Reshaping an antibody interface with the acetolactate synthase small subunit

A proline sits at the end of a strand in the acetolactate synthase small subunit, offering its rigid, nonpolar ring to a binding partner. Around it, strands, loops and one face of a helix form the site targeted by the antibody Fv examined here. All structures and outcomes are computed, not measured: each edit's effect is deduced from how a predictive model rates the interface.

Target sequence: MTKHTLSVHLENKAGALVRVAALFSRRGFNIESLAVGPADEPGTSHMSIAVCVDERPLEQIVQQLSKLVNVISVQESSA

Starting Fv: VH: EVKLLESGPGLVAPSESLSITCTISGFSLTKYGVSWIRQPPGKGLEWLGVIWSLGDTNFNSLFKSRLSITRDNSKSQVFLEMDSLQTDDTAMYYCAKMFHHLGMDYWGQGTSVTVSS VL: EIVMTQSPKFMSTSIGDRVNITCKATQNIELGVTWYQQKPGQSPQALIFLASFRFTGVPARFTGSGSGTDFTLTINNVKSEDLADYFCLQVNELPLTFGSGTKLEIK

Folding the sequences together gives this model.
Amino acid sequence: MTKHTLSVHLENKAGALVRVAALFSRRGFNIESLAVGPADEPGTSHMSIAVCVDERPLEQIVQQLSKLVNVISVQESSA
Amino acid sequence: EVKLLESGPGLVAPSESLSITCTISGFSLTKYGVSWIRQPPGKGLEWLGVIWSLGDTNFNSLFKSRLSITRDNSKSQVFLEMDSLQTDDTAMYYCAKMFHHLGMDYWGQGTSVTVSS
Amino acid sequence: EIVMTQSPKFMSTSIGDRVNITCKATQNIELGVTWYQQKPGQSPQALIFLASFRFTGVPARFTGSGSGTDFTLTINNVKSEDLADYFCLQVNELPLTFGSGTKLEIK
Repeated sequence: MTKHTLSVHLENKAGALVRVAALFSRRGFNIESLAVGPADEPGTSHMSIAVCVDERPLEQIVQQLSKLVNVISVQESSA
Repeated sequence: EVKLLESGPGLVAPSESLSITCTISGFSLTKYGVSWIRQPPGKGLEWLGVIWSLGDTNFNSLFKSRLSITRDNSKSQVFLEMDSLQTDDTAMYYCAKMFHHLGMDYWGQGTSVTVSS
Repeated sequence: EIVMTQSPKFMSTSIGDRVNITCKATQNIELGVTWYQQKPGQSPQALIFLASFRFTGVPARFTGSGSGTDFTLTINNVKSEDLADYFCLQVNELPLTFGSGTKLEIK
């Protein structure tokens, strides 16, 4: 089990944050912690998501998150 | 400290207009939206509308023709205006800070508005 | 608009009990529920967002669960200060819509 933190930059649109969280749930990941704050660019937010993974490649969920309509970028945070 | 405080007229005659001012501190209107919600006496909560951080608005369709929400970022104030009040518009009126698009995280104490002749 | 049906409407409980309050949405809202507590004479206070995450300062005895259309707020080890009305709010789409509320009384 390894803890990873993802930083998601997204547009402030109805349902955008819900869809990000739901993607993790649909893929069977447990969100250990979650924080949301405003981003520097107006009308956008950063969402920080901590997950623990054992075998599943994190790269797949990063790619899937990046394809969501209101997601601007996804990065793994150093920490 | 995030704080919101509503200031309104208290008593409004039927068919008149309502104006309520929400004064905020501890956050920026350019970063977070503000919603208006009301609660008739002994009843549940009704979402009226929102002004978002970019200044755009959305309204509950039940009230859309009667509502205006505006703001003055330099004064840290948001304004609710409602036209053509009737007795069933009697309620506690709240402003609340938006937690992005996930609802409201901080609420004002509310201001009581009674519509009566 | 999405209607949130909340049950029970009234509940009387004892200190130390476990309480479940439910909301059912008329359509799939995934995790798009926020829960509120409103103590007598006070404005609402936020408890839970995204169905299961506590807002800062909310005691761990408050937990949320569910997804899709069925959602539950659980209060473990009820305390006297938990006397309040409880509301769910759907946040998946506008207009934002509240459940009708649950009044919790402490015996």

Antibody residues are marked HC (heavy chain) or LC (light chain) and numbered sequentially along each chain. Initially, HC K31, HC Y32 and HC H100 gather around the proline, target P38. HC H101 meets the loop at target N12 to A14, while the LC lies against the helix and target L34. This design is the first baseline.

Mutant 1. Together, HC H100→F and LC E93→D are expected to enhance affinity greatly. In CDR-H3, the histidine rests against target L17, V36, G37 and P38 and hydrogen-bonds to target S45. Phenylalanine keeps these neighbours and exchanges the hydrogen bond for packing. LC position 93 makes no lasting contact in either form, so a better match between ring and nonpolar surface is the likely explanation, although the edits are not tested separately. Both enter the baseline.

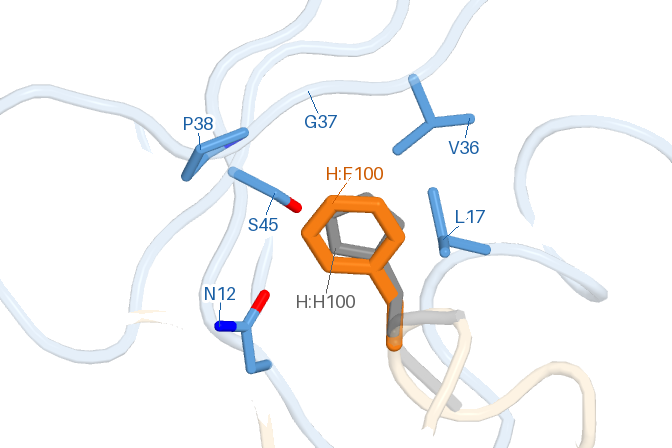
HC H100→F among target L17, V36, G37, P38 and S45, with the old side chain gray, the new one orange and target residues blue. Here and below, any dashes link polar atoms that lie close in one sampled model; the discussion ignores those that don't recur across predictions.

Mutant 2. LC I29→F, LC G32→W and LC L94→Y are expected to reduce affinity sharply. The original isoleucine and glycine, in CDR-L1, only graze target V18, and the CDR-L3 leucine has no stable contact. The mutant cannot be placed reliably on the target. Three larger aromatic side chains may crowd the helix or distort the antibody loops. The baseline stands.

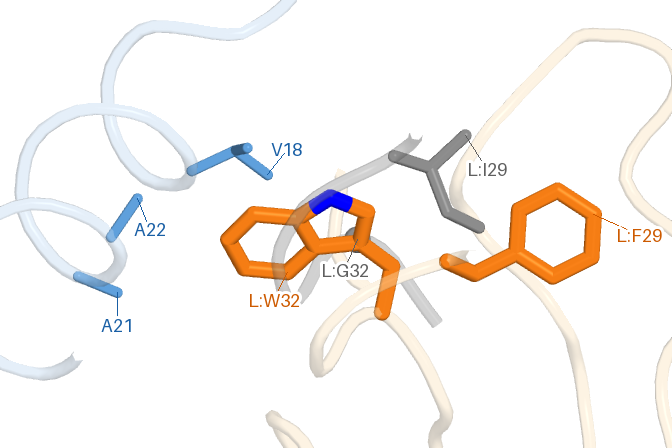
LC G32→W and LC I29→F beside target V18, A21 and A22.

Mutant 3. With HC K31→V, HC S53→T and LC V91→N, a large reduction in affinity is expected. The new CDR-H1 valine still meets target P38, and HC position 53 remains without a steady partner. The asparagine still brushes target V18 but no longer target G15. Elsewhere, HC L54 loses its hold on target P42 and G43, suggesting a shift of CDR-H2 that cannot be traced to one edit. None is kept.

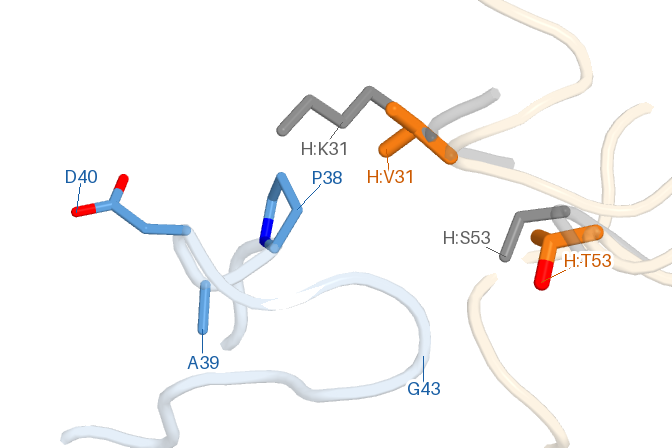
HC K31→V and HC S53→T near target P38, A39, D40 and G43.

Mutant 4. Pairing HC H101→S with LC F53→V is expected to reduce affinity severely. The CDR-H3 histidine spans target N12, K13 and A14. Serine hydrogen-bonds to the target K13 backbone but packs only against target A14. In CDR-L2, valine gives up the phenylalanine's contacts with target I31 and L34. Losing both rings probably costs more than is recovered, even though LC L94 now reaches target A14. The pair is discarded.

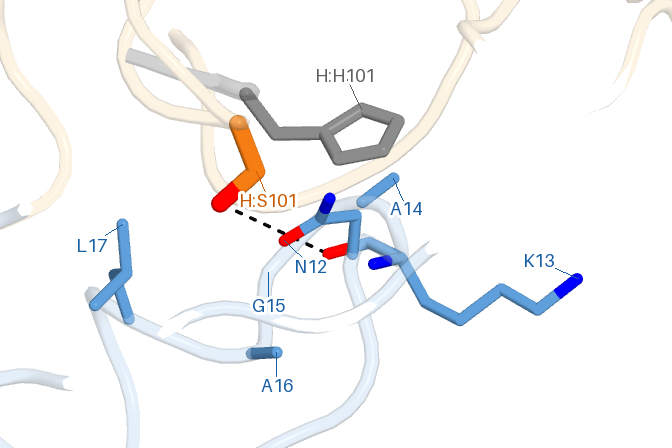
HC H101→S alongside target N12 to L17.

Mutant 5. The single edit LC N92→K is expected to enhance affinity. The CDR-L3 asparagine only skims target A14, G15 and V18. Lysine packs against target G15 and V18, and its backbone hydrogen-bonds to that of target G15. Its long hydrocarbon stem plausibly seats the loop on the helix, outweighing the nearby positive charge of target R19. The edit joins the baseline.

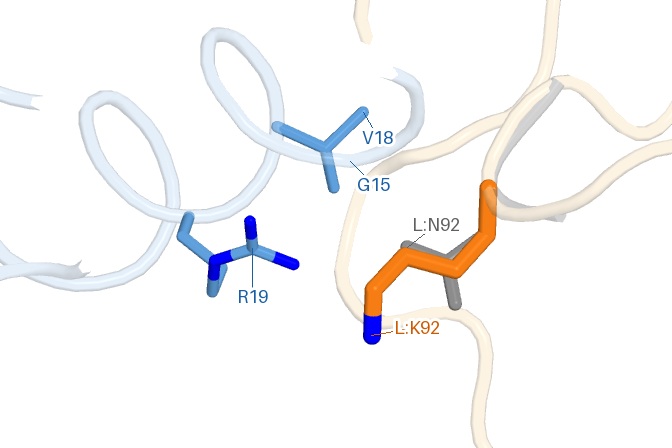
LC N92→K with target G15, V18 and R19.

Mutant 6. For HC S53→L with HC L102→W, the expected result is much reduced affinity. The CDR-H2 serine lies at the fringe of target G43, and the CDR-H3 leucine presses against target L17. No dependable binding geometry emerges for the mutant. Tryptophan may be too bulky for the space beside the helix, though the CDR-H2 edit could also contribute. Neither is retained.

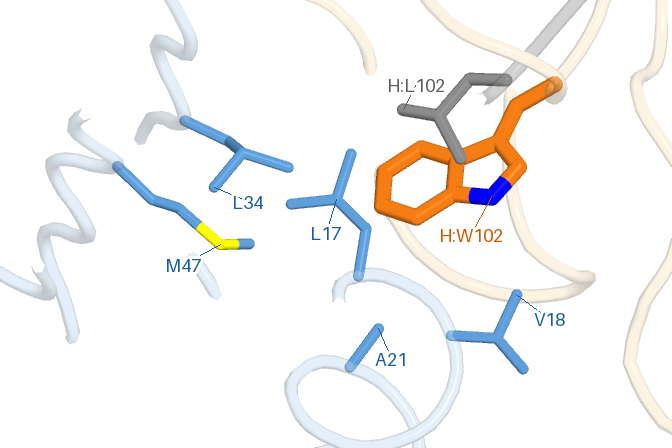
HC L102→W near target L17, V18, A21, L34 and M47.

Mutant 7. HC M98→E, LC F49→Y and LC L96→E are together expected to enhance affinity. The framework tyrosine lies against target L34, as phenylalanine does, and neither glutamate, in CDR-H3 or CDR-L3, touches the target consistently. LC L94 gains contact with target A14, while LC L50 loses contact with target L34. These small rearrangements do not explain the gain. All three edits are carried forward.

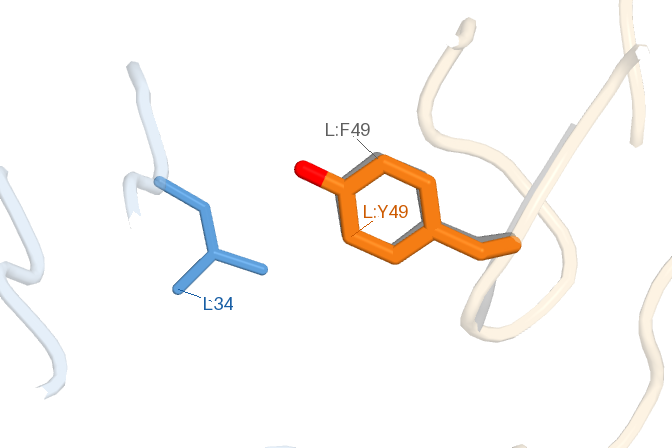
LC F49→Y beside target L34.

Mutant 8. Combining HC Y32→D, HC L102→V and LC L50→Y is expected to reduce affinity greatly. In the baseline, HC Y32 covers target P38, HC L102 meets target L17, and LC L50 sits against target V18 and A21. The mutant's placement is uncertain. Putting a charge by the proline, shortening one leucine and enlarging the other may disrupt several nonpolar patches at once. The baseline is unchanged.

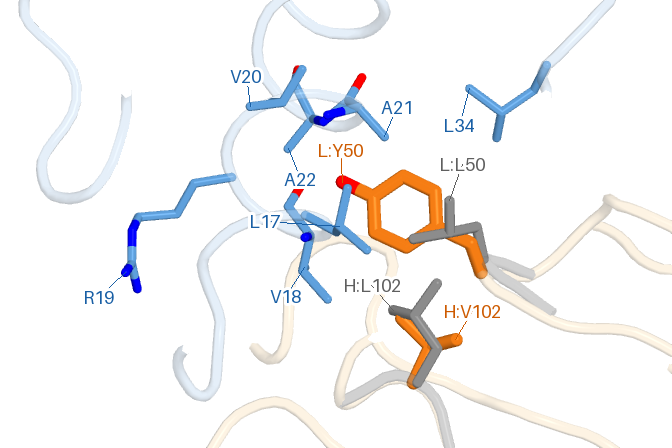
LC L50→Y and HC L102→V, overlaid on the baseline pose, with target L17 to A22 and L34.

Mutant 9. HC Y32→L and HC F100→I are expected to reduce affinity. Leucine preserves the contact with target P38, but isoleucine misses target V36, which phenylalanine reaches. HC K31 gains a hydrogen bond to the target A39 backbone, apparently without compensating. Branched side chains may cover this strand less well than flat rings. Both edits are dropped.

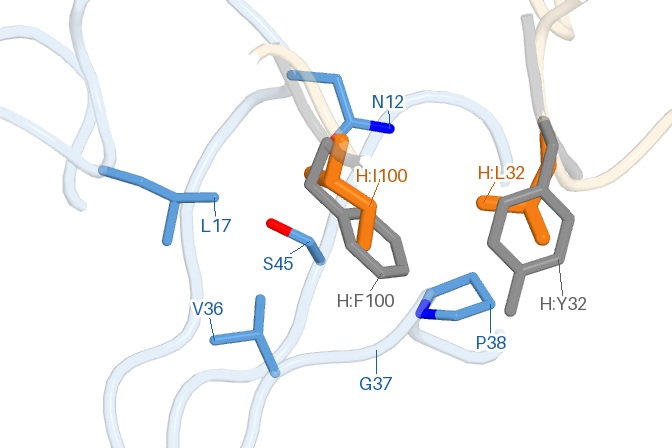
HC F100→I and HC Y32→L around target L17, V36, G37, P38 and S45.

Mutant 10. At the same positions, HC Y32→R and HC F100→L bring a steep reduction in expected affinity. Arginine still touches target P38, but leucine loses target P38 and S45, and neighbouring HC F99 picks up target V36. The result again suggests a preference for rings, although the added charge may share responsibility. The baseline keeps both aromatics.

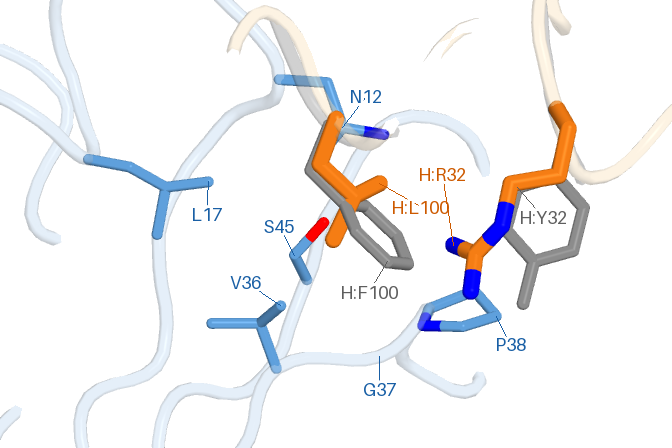
HC F100→L and HC Y32→R around target L17, V36, G37, P38 and S45.

Mutant 11. The reversion LC Y49→F is expected to leave affinity essentially unchanged. Either ring packs against target L34, and LC L50 regains its contact with that residue. The hydroxyl thus seems dispensable, pointing to one or both glutamates as the source of the gain in mutant 7. Tyrosine stays in the baseline.

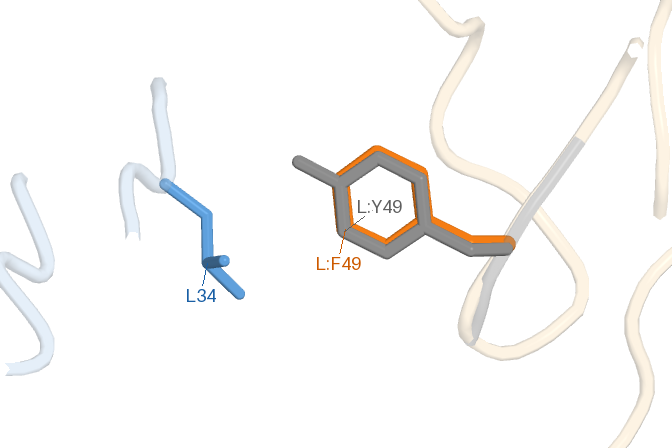
LC Y49→F beside target L34.

Mutant 12. When LC Y49→F accompanies LC K92→L, expected affinity holds about level. Leucine maintains the backbone hydrogen bond to target G15 and the packing against target V18, while removing the charge near target R19. LC L50 again reaches target L34, but the salt bridge from LC E30 to target R26 disappears. These changes may cancel, or each may matter little. The edits are not adopted.

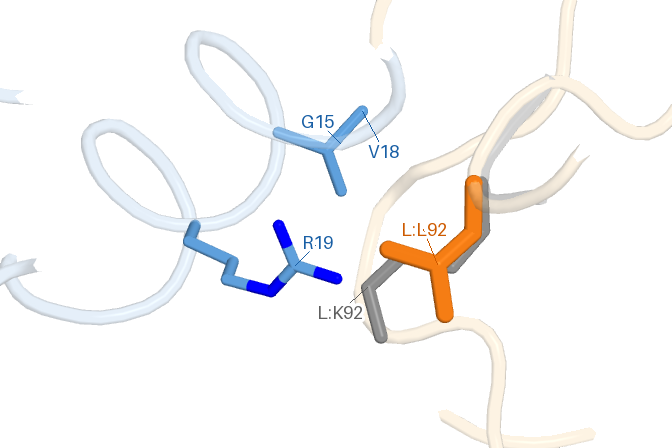
LC K92→L with target G15, V18 and R19.

Mutant 13. On its own, LC K92→L is expected neither to enhance nor to reduce affinity appreciably. The contacts with target G15 and V18 persist. Because leucine can stand in for lysine, the useful feature is probably the hydrocarbon they share. The baseline retains lysine.

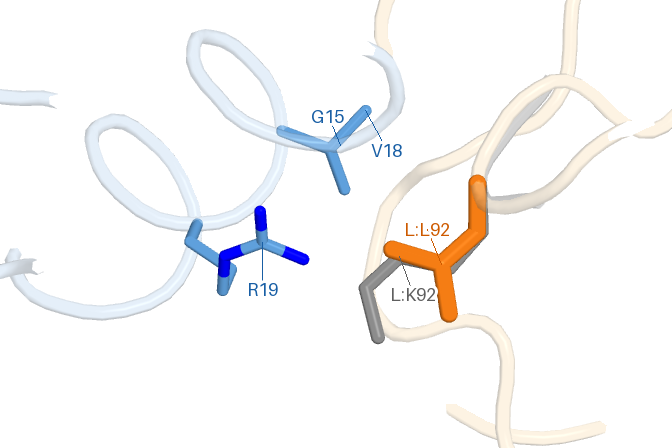
LC K92→L next to target G15, V18 and R19.

Mutant 14. HC L102→I and LC L94→G make little difference to expected affinity. Isoleucine takes over leucine's contact with target L17, although HC F100 loses its own contact there. Glycine scarcely reaches target A14. The interface appears to tolerate both a similarly sized hydrophobic residue in CDR-H3 and less packing at this edge. Neither edit is taken up.

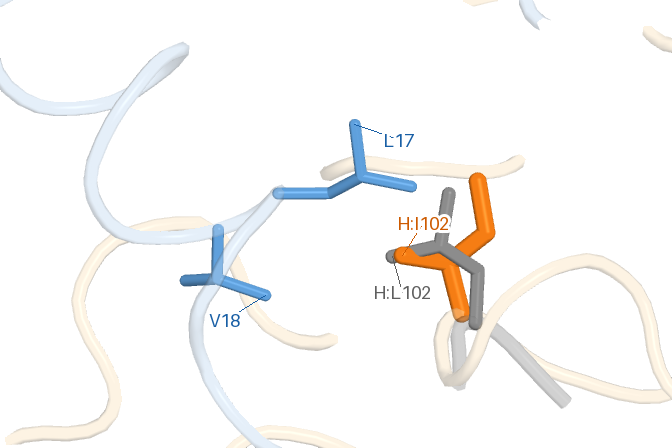
HC L102→I beside target L17 and V18.

Mutant 15. LC K92→Q is expected to reduce affinity greatly. Glutamine loses the backbone hydrogen bond and only brushes target G15 and V18, much like the original asparagine. A polar amide seems to settle against this surface less readily than leucine or lysine's stem, illustrating how a side chain can influence a bond made by the backbone. Lysine remains.

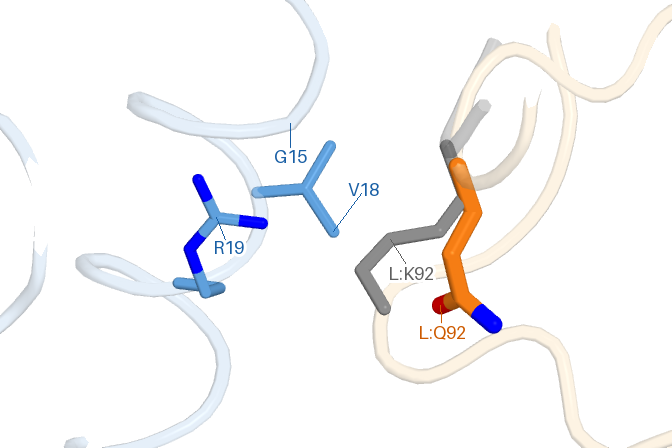
LC K92→Q with target G15, V18 and R19.

The best design overall is mutant 7, with a confidently modelled interface and an expected affinity far above that of the starting Fv. It carries HC M98→E, HC H100→F, LC F49→Y, LC N92→K, LC E93→D and LC L96→E.

Final Fv: VH: EVKLLESGPGLVAPSESLSITCTISGFSLTKYGVSWIRQPPGKGLEWLGVIWSLGDTNFNSLFKSRLSITRDNSKSQVFLEMDSLQTDDTAMYYCAKEFFHLGMDYWGQGTSVTVSS VL: EIVMTQSPKFMSTSIGDRVNITCKATQNIELGVTWYQQKPGQSPQALIYLASFRFTGVPARFTGSGSGTDFTLTINNVKSEDLADYFCLQVKDLPETFGSGTKLEIK

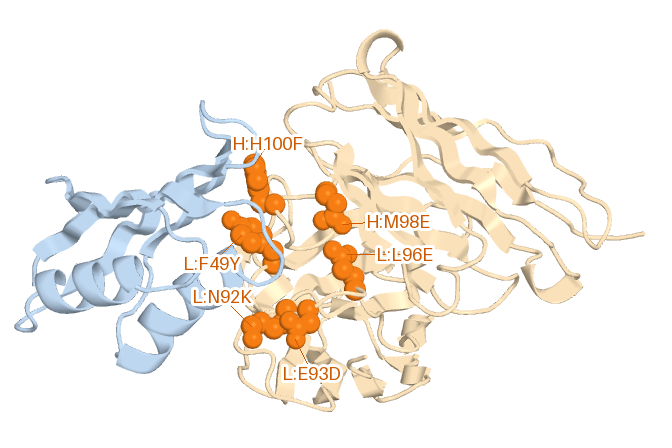
The whole final complex, with the target pale blue, the antibody pale orange and side chains that differ from the start as orange spheres.

For this target, the predictions favor a largely nonpolar interface supported by hydrogen bonds to the target backbone. Around target P38, they favor phenylalanine at HC 100 together with tyrosine at HC 32. They also favor keeping HC H101 against the target N12 to A14 loop and LC F53 against target I31 and L34, though these are only tested jointly. Leucine or isoleucine at HC 102 suits target L17, and phenylalanine or tyrosine at LC 49 suits target L34. At LC 92, lysine or leucine supports packing on target V18 and the backbone bond to target G15. The glutamate pair at HC 98 and LC 96 appears worth keeping, for reasons the contacts do not reveal. The predictions disfavor amides at LC 92, combinations that strip rings from the interface, and combinations that add bulky aromatics beside the target helix.